The target was a protein-tyrosine-phosphatase from Lactobacillales.

Target sequence: MTKVLFVCLGNICRSPMAEAIYKAEIAKRNLDWQIDSAATSSWEVGHSAHPGTKKRLRQADLSSEGLISRQITEADFAKFDWIIGMDQSNVETLQALAPADTTAKIRSYLSVVPGKETAEVPDPYYTGDFEETYQLLQEGIPFWLEVISSEK

Starting minibinder sequence: QEYSEEELKEKYRKEKEKFYEEQRKNGKSPEKLEKISKDIFDKTIRKYFFKLFPHLSKEEFDEKMKKFLEEN

Co-folded model of the target and the binder:
């Protein structure tokens, strides 16, 4: 069973959106994956996803049920095969938090997208643009499916 | 969460102190601790201040954040 963790700073805007999107995608394709999300920061722990994330998921007929912010733990680095940050700051934080014996592959979300390898998924908390975030997450789907499937 | 500016300052200091204690016990170097602190705590407090002061210009907001970070 492949285990994938999406991470952003607060786990209320970007990473919960990715979690909901990928849960629907793997269900549609009958993939045996576990999808979760987490924050690097503790400040939103226990809160549900941002209203903008919920609204955009609803527009896509995707559930936001159970999207509750939690902080990443050292156990997550042992549990997950892939830990995917939304921007470079997330990736650098993840690399610094990871125990020395971590085998999880830590990557930026757009790193697998040709032409956008160094781009970041913008934080809609600042931009107000949840559609842009959603579209970038959608664009990454076929590439993440290919990368993760070929590594097994 | 709805926090006043003073509550945010206190939460920032307390959370940062607890983090340093935990990560120091886990053997993180001072250089790693400083980098993680900037990537987590400074970015987090900036988001909360952004919500608290929606009427400031970018320049006013950036100056306020610079002052806060220098003082805390």
């Amino acid at each position: 069973m492949t285990k994938v963790l999406f991470v952003c700073l607060g786990n209320i805007c970007r990473s919960p959106m990715a979690e909901a999107i990928y849960k629907a995608e793997i269900a549609k394709r009958n993939l045996d994956w576990q999808i979760d999300s987490a924050a690097t920061s503790s400040w939103e722990v226990g809160h549900s996803a941002h209203p903008g994330t919920k609204k955009r998921l609803r527009q896509a007929d995707l559930s936001s049920e159970g999207l509750i912010s939690r902080q990443i733990t050292e156990a997550d680095f042992a549990k997950f095969d892939w830990i995917i940050g939304m921007d470079q700051s997330n990736v650098e934080t993840l690399q610094a938090l990871a125990p020395a014996d971590t085998t999880a592959k830590i990557r930026s979300y757009l790193s697998v997208v040709p032409g956008k390898e160094t781009a970041e998924v913008p934080d809609p908390y600042y931009t107000g643009d949840f559609e842009e975030t959603y579209q970038l997450l959608q664009e990454g789907i076929p590439f993440w499916l290919e990368v993760i499937s070929s590594e097994k | 969460q709805e926090y006043s500016e003073e509550e945010l300052k206190e939460k920032y200091r307390k959370e940062k102190e607890k983090f340093y204690e935990e990560q120091r016990k886990n053997g993180k170097s001072p250089e790693k601790l400083e980098k993680i602190s900037k990537d987590i705590f400074d970015k987090t407090i900036r988001k909360y201040f952004f919500k608290l002061f929606p009427h400031l210009s970018k320049e006013e907001f950036d100056e306020k954040m610079k002052k806060f970070l220098e003082e805390n």

Every structure and effect reported here came from predicting a complex and assessing its interface, and none was measured.

Round 1 put leucine in place of the binder's Ile40 and isoleucine in place of Arg46, both in helix 2. Ile40 had packed against the target's Thr40, Ser41 and Thr93, while Arg46 had only grazed its Tyr126. Set against the parent, the best design so far, the variant was predicted to bind far more weakly. It had no reliable docked position, and neither mutation could be singled out.

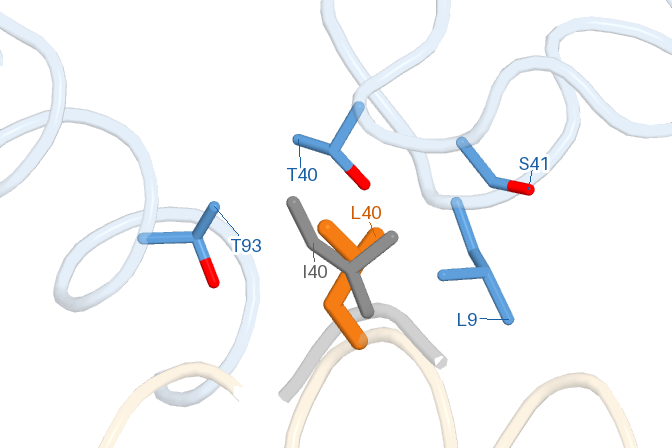
Leucine in place of Ile40 near target Thr40, Ser41 and Thr93, with the old side chain gray, the new one orange and target residues blue. Dashes in these pictures mark polar contacts in a single prediction; the text follows the consensus of the predictions, so the two can differ.

Round 2 tried glutamine in place of Lys35, which had formed a salt bridge with target Glu92, and arginine in place of Lys51, which had brushed target Tyr125. The predicted result, mutant versus parent, was about even. Gln35 scarcely reached Glu92, but Arg51 packed on Tyr125 and the binder's Asp39 gained a hydrogen bond to target Ser89. The salt bridge seemed dispensable, or at least replaceable.

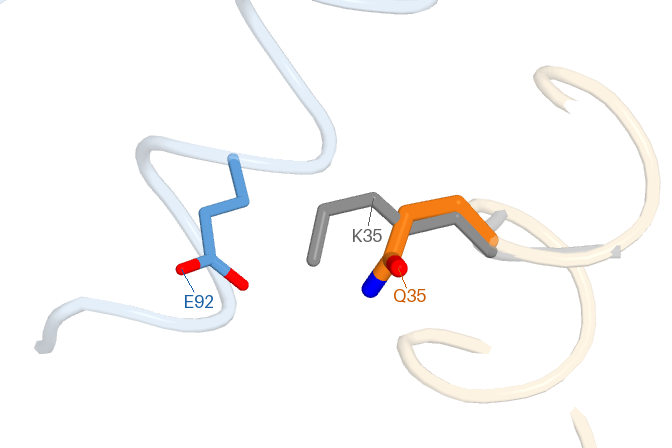
Glutamine in place of Lys35, with target Glu92.

Round 3 introduced glutamate in place of Phe19 in helix 1 and asparagine in place of Asp39 in helix 2. Phe19 had lightly touched target Leu97, and Asp39 had sat near the like charge of target Glu92. My expectation from the modelling was that the pair greatly weakened binding. The complex was too uncertain to read, though a charge replacing an aromatic ring was a plausible cause.

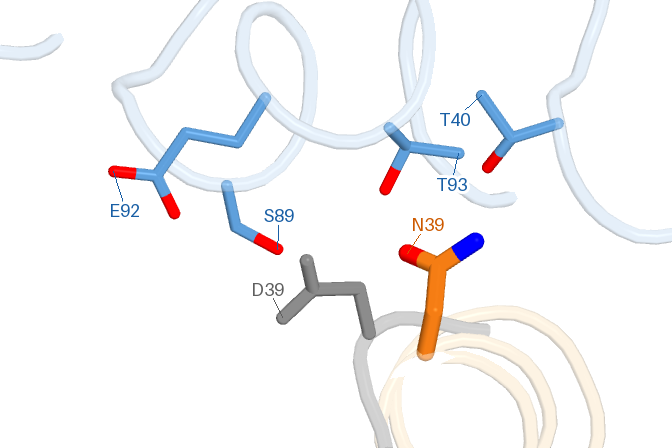
Asparagine in place of Asp39, overlaid on the parent's pose, with target Ser89, Glu92 and Thr93.

Round 4 placed threonine at Lys43 and methionine at Lys47, in helix 2. Lys43 had rested on target Ser89. Lys47 had formed a salt bridge with target Asp123, plus packing and backbone hydrogen bonds with target Tyr125 and Tyr126. According to the prediction, the variant bound far worse than the parent. Thr43 packed on target Leu9, and Met47 kept the tyrosine packing but lost the salt bridge and the bond to Tyr125. Leaving Asp123 without a positive partner probably contributed.

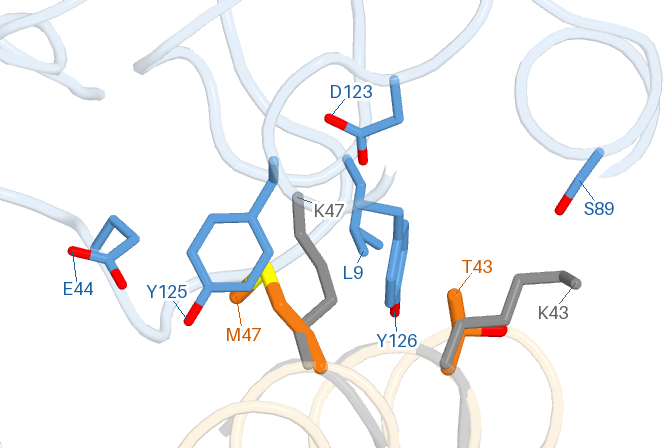
Methionine in place of Lys47 and threonine in place of Lys43, with target Leu9, Ser89, Asp123, Tyr125 and Tyr126.

Round 5 tested aspartate in place of Phe19, the ring at the edge of target Leu97. On comparison with the parent, its computed binding was judged far worse. No dependable pose emerged. So light a contact hardly explained this, but both acids tried here had fared badly, suggesting that the ring supported the binder's own fold or that the site could not accommodate negative charge.

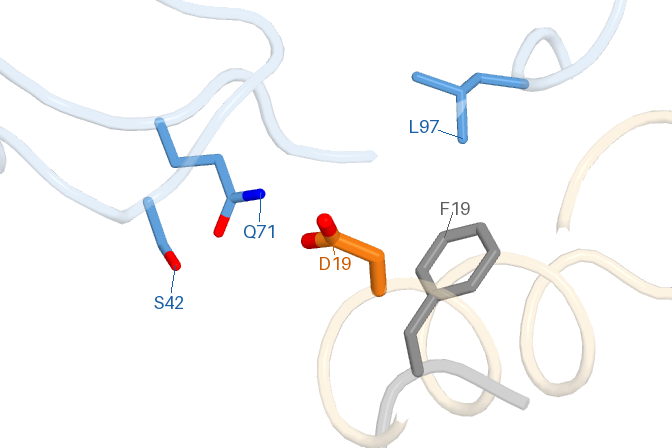
Aspartate in place of Phe19, overlaid on the parent's pose, with target Ser42, Gln71 and Leu97.

Round 6 combined arginine in place of Tyr12, which had packed from helix 1 on target Trp43, with glutamate in place of Lys43, the neighbor of target Ser89. Beside the parent, the variant's predicted binding was far inferior. Its placement was unresolved. Losing an aromatic partner for Trp43 could have hurt, as could adding an acid to a face already near target Glu92 and Asp123.

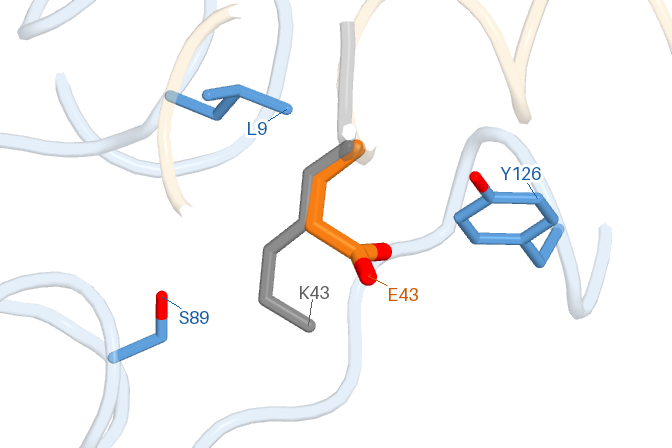
Glutamate in place of Lys43, with target Leu9, Ser89 and Tyr126.

Round 7 put histidine in place of Lys47, the partner of target Asp123, Tyr125 and Tyr126. The modelled comparison came out worse for the mutant. His47 kept the tyrosine contacts and reached target Leu9, but offered Asp123 only a hydrogen bond, and the binder's Lys35 lost its salt bridge. Histidine is mostly neutral, so this result, like that with methionine, suggested that position 47 needed a full positive charge.

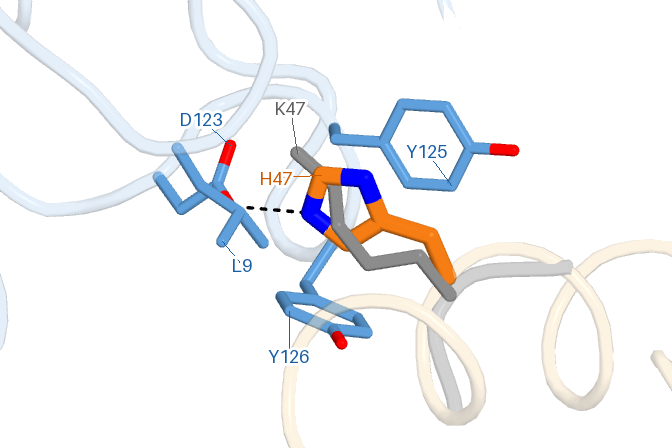
Histidine in place of Lys47, with target Leu9, Asp123, Tyr125 and Tyr126.

Round 8 used lysine in place of Leu8, which had packed from helix 1 on target Trp43, and histidine in place of Lys35, the partner of target Glu92. I took the prediction to mean much weaker binding. The binder found no convincing position. Since round 2 had tolerated losing the Lys35 salt bridge, I suspected the loss of hydrophobic leucine beside Trp43, though it was not tested alone.

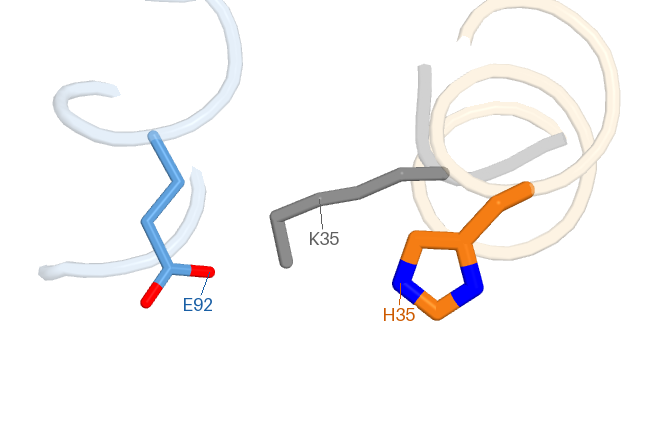
Histidine in place of Lys35, overlaid on the parent's pose, with target Glu92.

Round 9 installed tryptophan in place of both Lys32 and Tyr48, in helix 2. Lys32 had skimmed target Ala96, while Tyr48 had packed on target Trp43 and hydrogen-bonded to target Glu44. The prediction had this variant binding far less well than the parent. No contacts could be trusted. Tryptophan lacks the tyrosine hydroxyl, and either bulky ring might have crowded the interface.

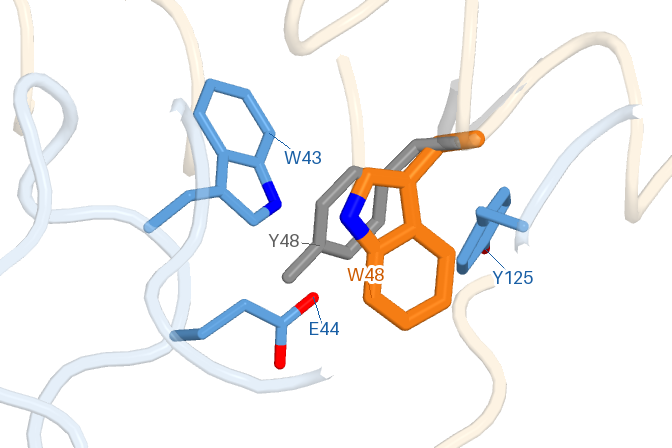
Tryptophan in place of Tyr48, with target Trp43, Glu44 and Tyr125.

Round 10 brought phenylalanine in place of Lys11, which had lain against target Trp43, and threonine in place of Asp39, near target Glu92. Assessed against the parent, its predicted binding was worse. Phe11 still packed on Trp43 and Thr39 hydrogen-bonded to target Thr93, but the binder's Ile45 lost Trp43 and Lys35 lost its salt bridge. The larger ring may have disturbed the packing around Trp43.

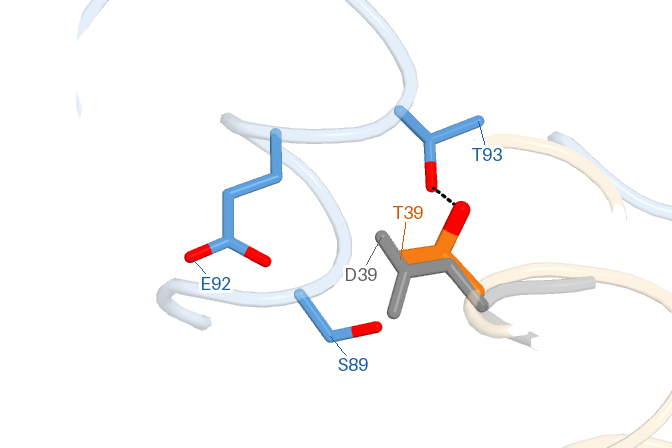
Threonine in place of Asp39, with target Ser89, Glu92 and Thr93.

Round 11 tried lysine in place of Arg46, which had only just reached target Tyr126. When the variant was set against the parent, its modelled binding was inferior. Lys46 made the same faint contact, and the binder's Lys28 even gained a salt bridge to target Glu74. The contacts did not explain the decline, but positive charge alone apparently could not substitute for arginine.

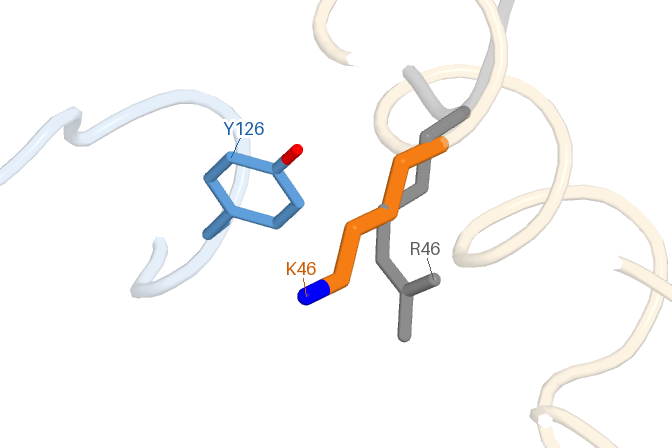
Lysine in place of Arg46, with target Tyr126.

Round 12 paired histidine in place of Gln1, a terminal residue with no lasting target contact, with isoleucine in place of Arg46, beside target Tyr126. Mutant versus parent, the predicted outcome was far worse. Docking was uncertain, as in round 1, and the shared Ile46 was the likelier cause.

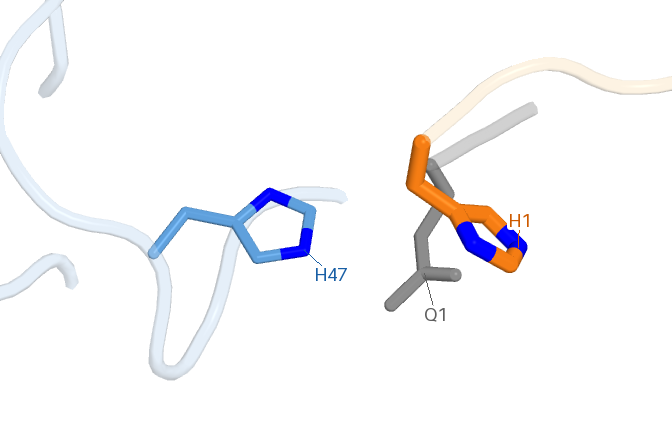
Histidine in place of Gln1, overlaid on the parent's pose, with target His47.

Round 13 put methionine in place of Lys11, on target Trp43, and asparagine in place of Glu15, which had hydrogen-bonded from helix 1 to target Ser42. My reading of the model was that binding weakened. Met11 kept the packing, but Asn15 only brushed Ser42 and Trp43. The shorter side chain may have lacked the reach, although this was also the second hydrophobic replacement of Lys11 to accompany a decline.

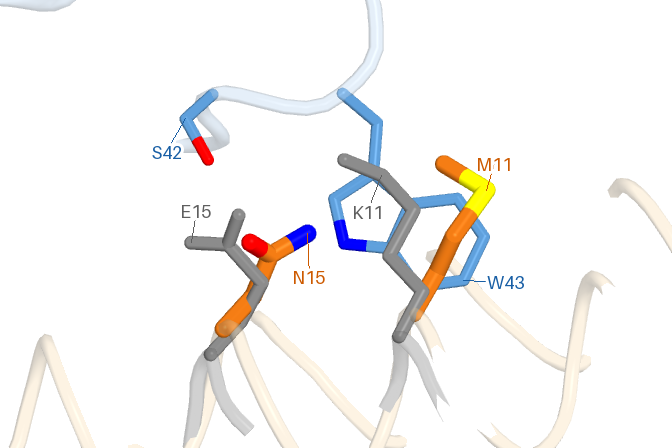
Asparagine in place of Glu15 and methionine in place of Lys11, with target Ser42 and Trp43.

Round 14 introduced proline in place of Lys28, which had packed on target Leu97 from the loop between helices 1 and 2, and tryptophan in place of Arg46, near target Tyr126. According to the prediction, binding fell far below the parent's. No credible pose was obtained. Proline could have distorted the loop, and every replacement of Arg46 had now accompanied a loss.

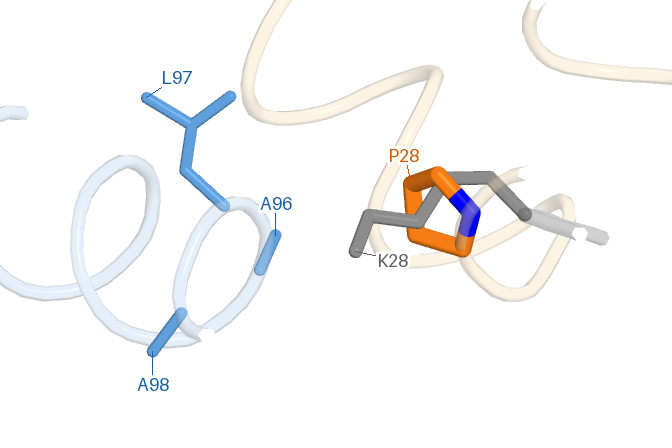
Proline in place of Lys28, overlaid on the parent's pose, with target Ala96, Leu97 and Ala98.

Round 15 tested asparagine alone in place of Asp39, the acid close to target Glu92. Compared with the parent, its computed binding was judged better, and it became the new parent. Asn39 hydrogen-bonded to target Ser89 and Glu92 and packed on Ser89, while the binder's Glu15 hydrogen bond and Lys35 salt bridge were lost. The amide probably turned repulsion into attraction, since it can donate a hydrogen bond to a carboxylate. This also pointed to Glu19 as the trouble in round 3.

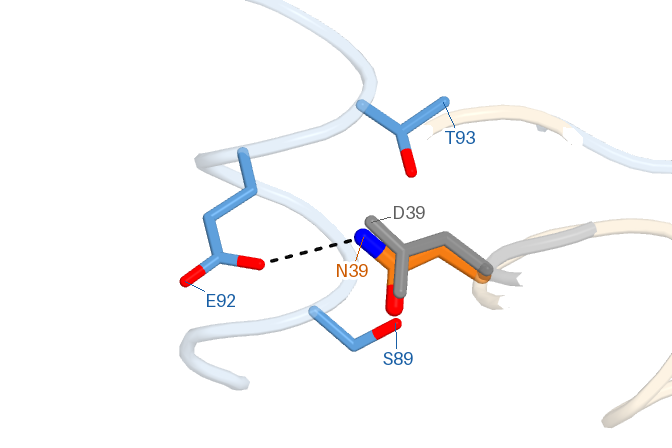
Asparagine in place of Asp39, with target Ser89, Glu92 and Thr93.

Round 16 put methionine in place of Phe50, which had packed from helix 2 on target Tyr126. Against the new parent, the variant's predicted binding was inferior. Met50 still touched Tyr126, whose backbone hydrogen bond shifted from the binder's Lys47 to Lys43. A flat, rigid ring probably suited the tyrosine better than a flexible chain did.

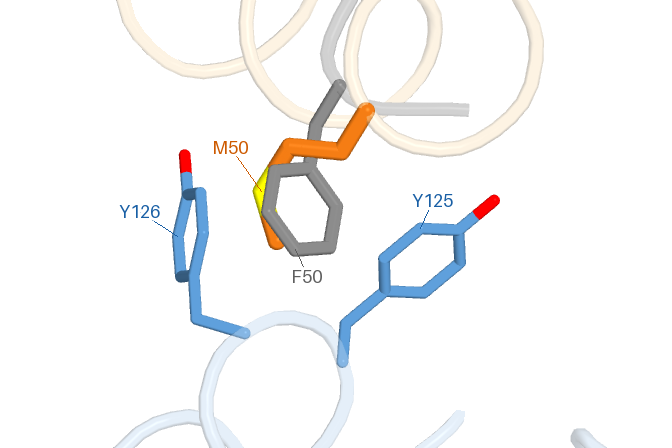
Methionine in place of Phe50, with target Tyr125 and Tyr126.

Round 17 tried glutamine in place of Asn26, which had grazed target Glu74 from helix 1, and methionine in place of Lys43, on target Ser89. The computed comparison showed little difference, and the parent was kept. Both new residues made only faint contacts. The binder's Phe19 packed on target Leu97, while Lys28 lost a hydrogen bond to the backbone of target Ala96. Position 43 apparently could do without a positive charge.

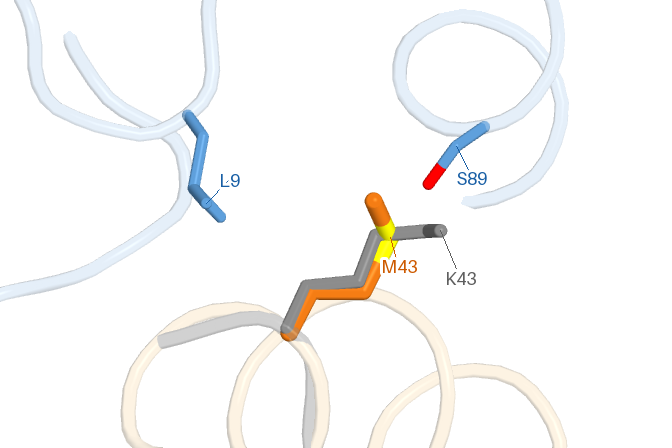
Methionine in place of Lys43, with target Leu9 and Ser89.

Round 18 combined valine in place of Lys35, by now only brushing target Glu92, with arginine in place of Lys47, which had engaged target Leu9, Asp123, Tyr125 and Tyr126. I expected from the model that binding had strengthened, and both mutations were carried forward. Val35 packed on target Glu92 and Ala96. Arg47 kept the packing and salt bridge, though not the backbone bond to Tyr125, and the binder's Glu15 gained packing and a hydrogen bond with target Trp43. Closer packing at 35 or arginine's broad charged group could each have helped.

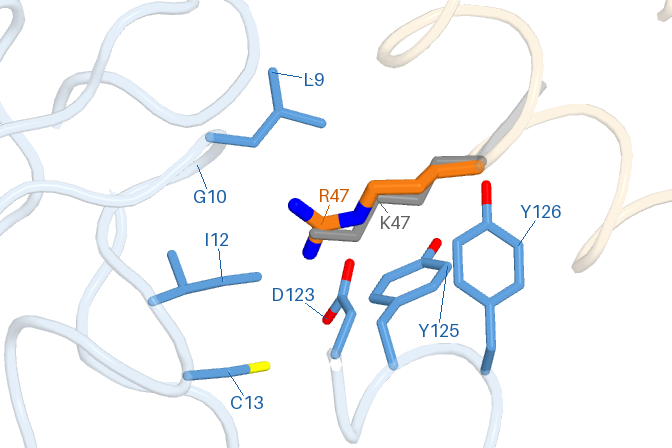
Arginine in place of Lys47, with target Leu9, Asp123, Tyr125 and Tyr126.

Round 19 put glutamate in place of Lys18, which had no steady target contact in helix 1, and glutamine in place of Lys32, which by then packed on target Ala96. The variant was predicted to bind better than the parent, and both mutations were kept. Glu18 stayed clear of the target, Gln32 still packed on Ala96, and the binder's Asn26 gained a hydrogen bond to target Glu74. The mutated residues' own contacts did not account for the gain.

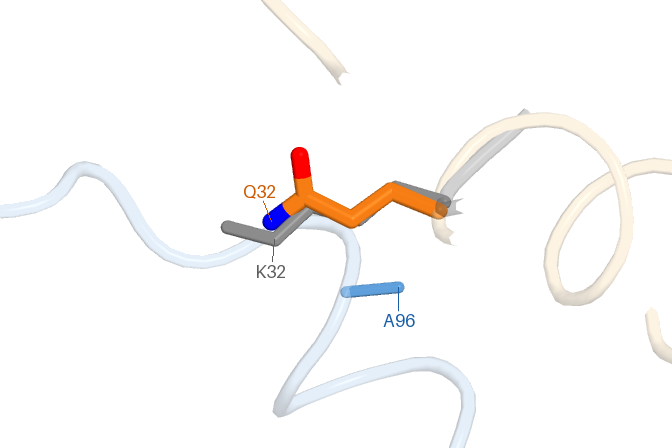
Glutamine in place of Lys32, with target Ala96.

That variant was the best overall, with a confidently modelled interface and far better predicted binding than the start. It carried Glu18, Gln32, Val35, Asn39 and Arg47.

Final sequence: QEYSEEELKEKYRKEKEEFYEEQRKNGKSPEQLEVISKNIFDKTIRRYFFKLFPHLSKEEFDEKMKKFLEEN

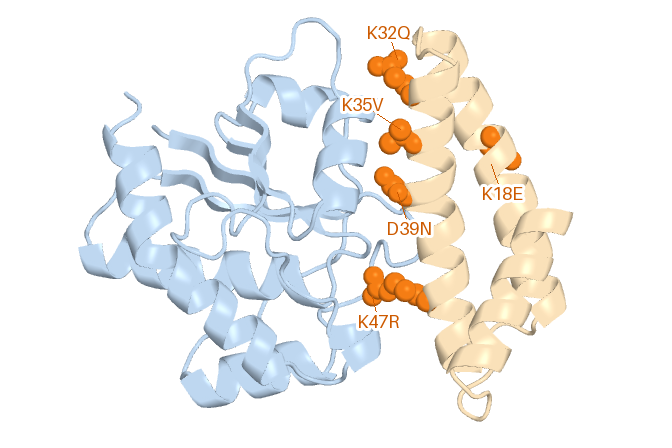
The final complex, with the target pale blue, the binder pale orange and side chains that differ from the start as orange spheres.

The predictions favored a binder that surrounded target Trp43 with Leu8, Lys11, Tyr12, Ile45 and Tyr48, while Glu15, Thr44 and Tyr48 hydrogen-bonded to target Ser42, Ser41 and Glu44, respectively. At target Asp123, Tyr125 and Tyr126, they favored a long, positively charged side chain at binder position 47, flanked by arginine at 46 and an aromatic ring at 50. Facing target Ser89 and Glu92, the preference was for a neutral amide at 39, the only mutation to improve predicted binding alone. The binder's Phe19, Val35, Ile36 and Ile40 supplied nonpolar packing across target Thr93, Ala96 and Leu97, with Lys28 bonding to the nearby target backbone.

The predictions disfavored acids at binder positions 19 and 39, neutral residues at 47, and replacing Arg46 or Phe50. Swapping Leu8 or Tyr12 for a charged residue, changing Ile40 or Tyr48, and putting proline at 28 also looked risky, though these were tried only in pairs. Phe19 and Arg46 had scarcely touched the target at the start, so sparse contact was no sign that a position was free to change.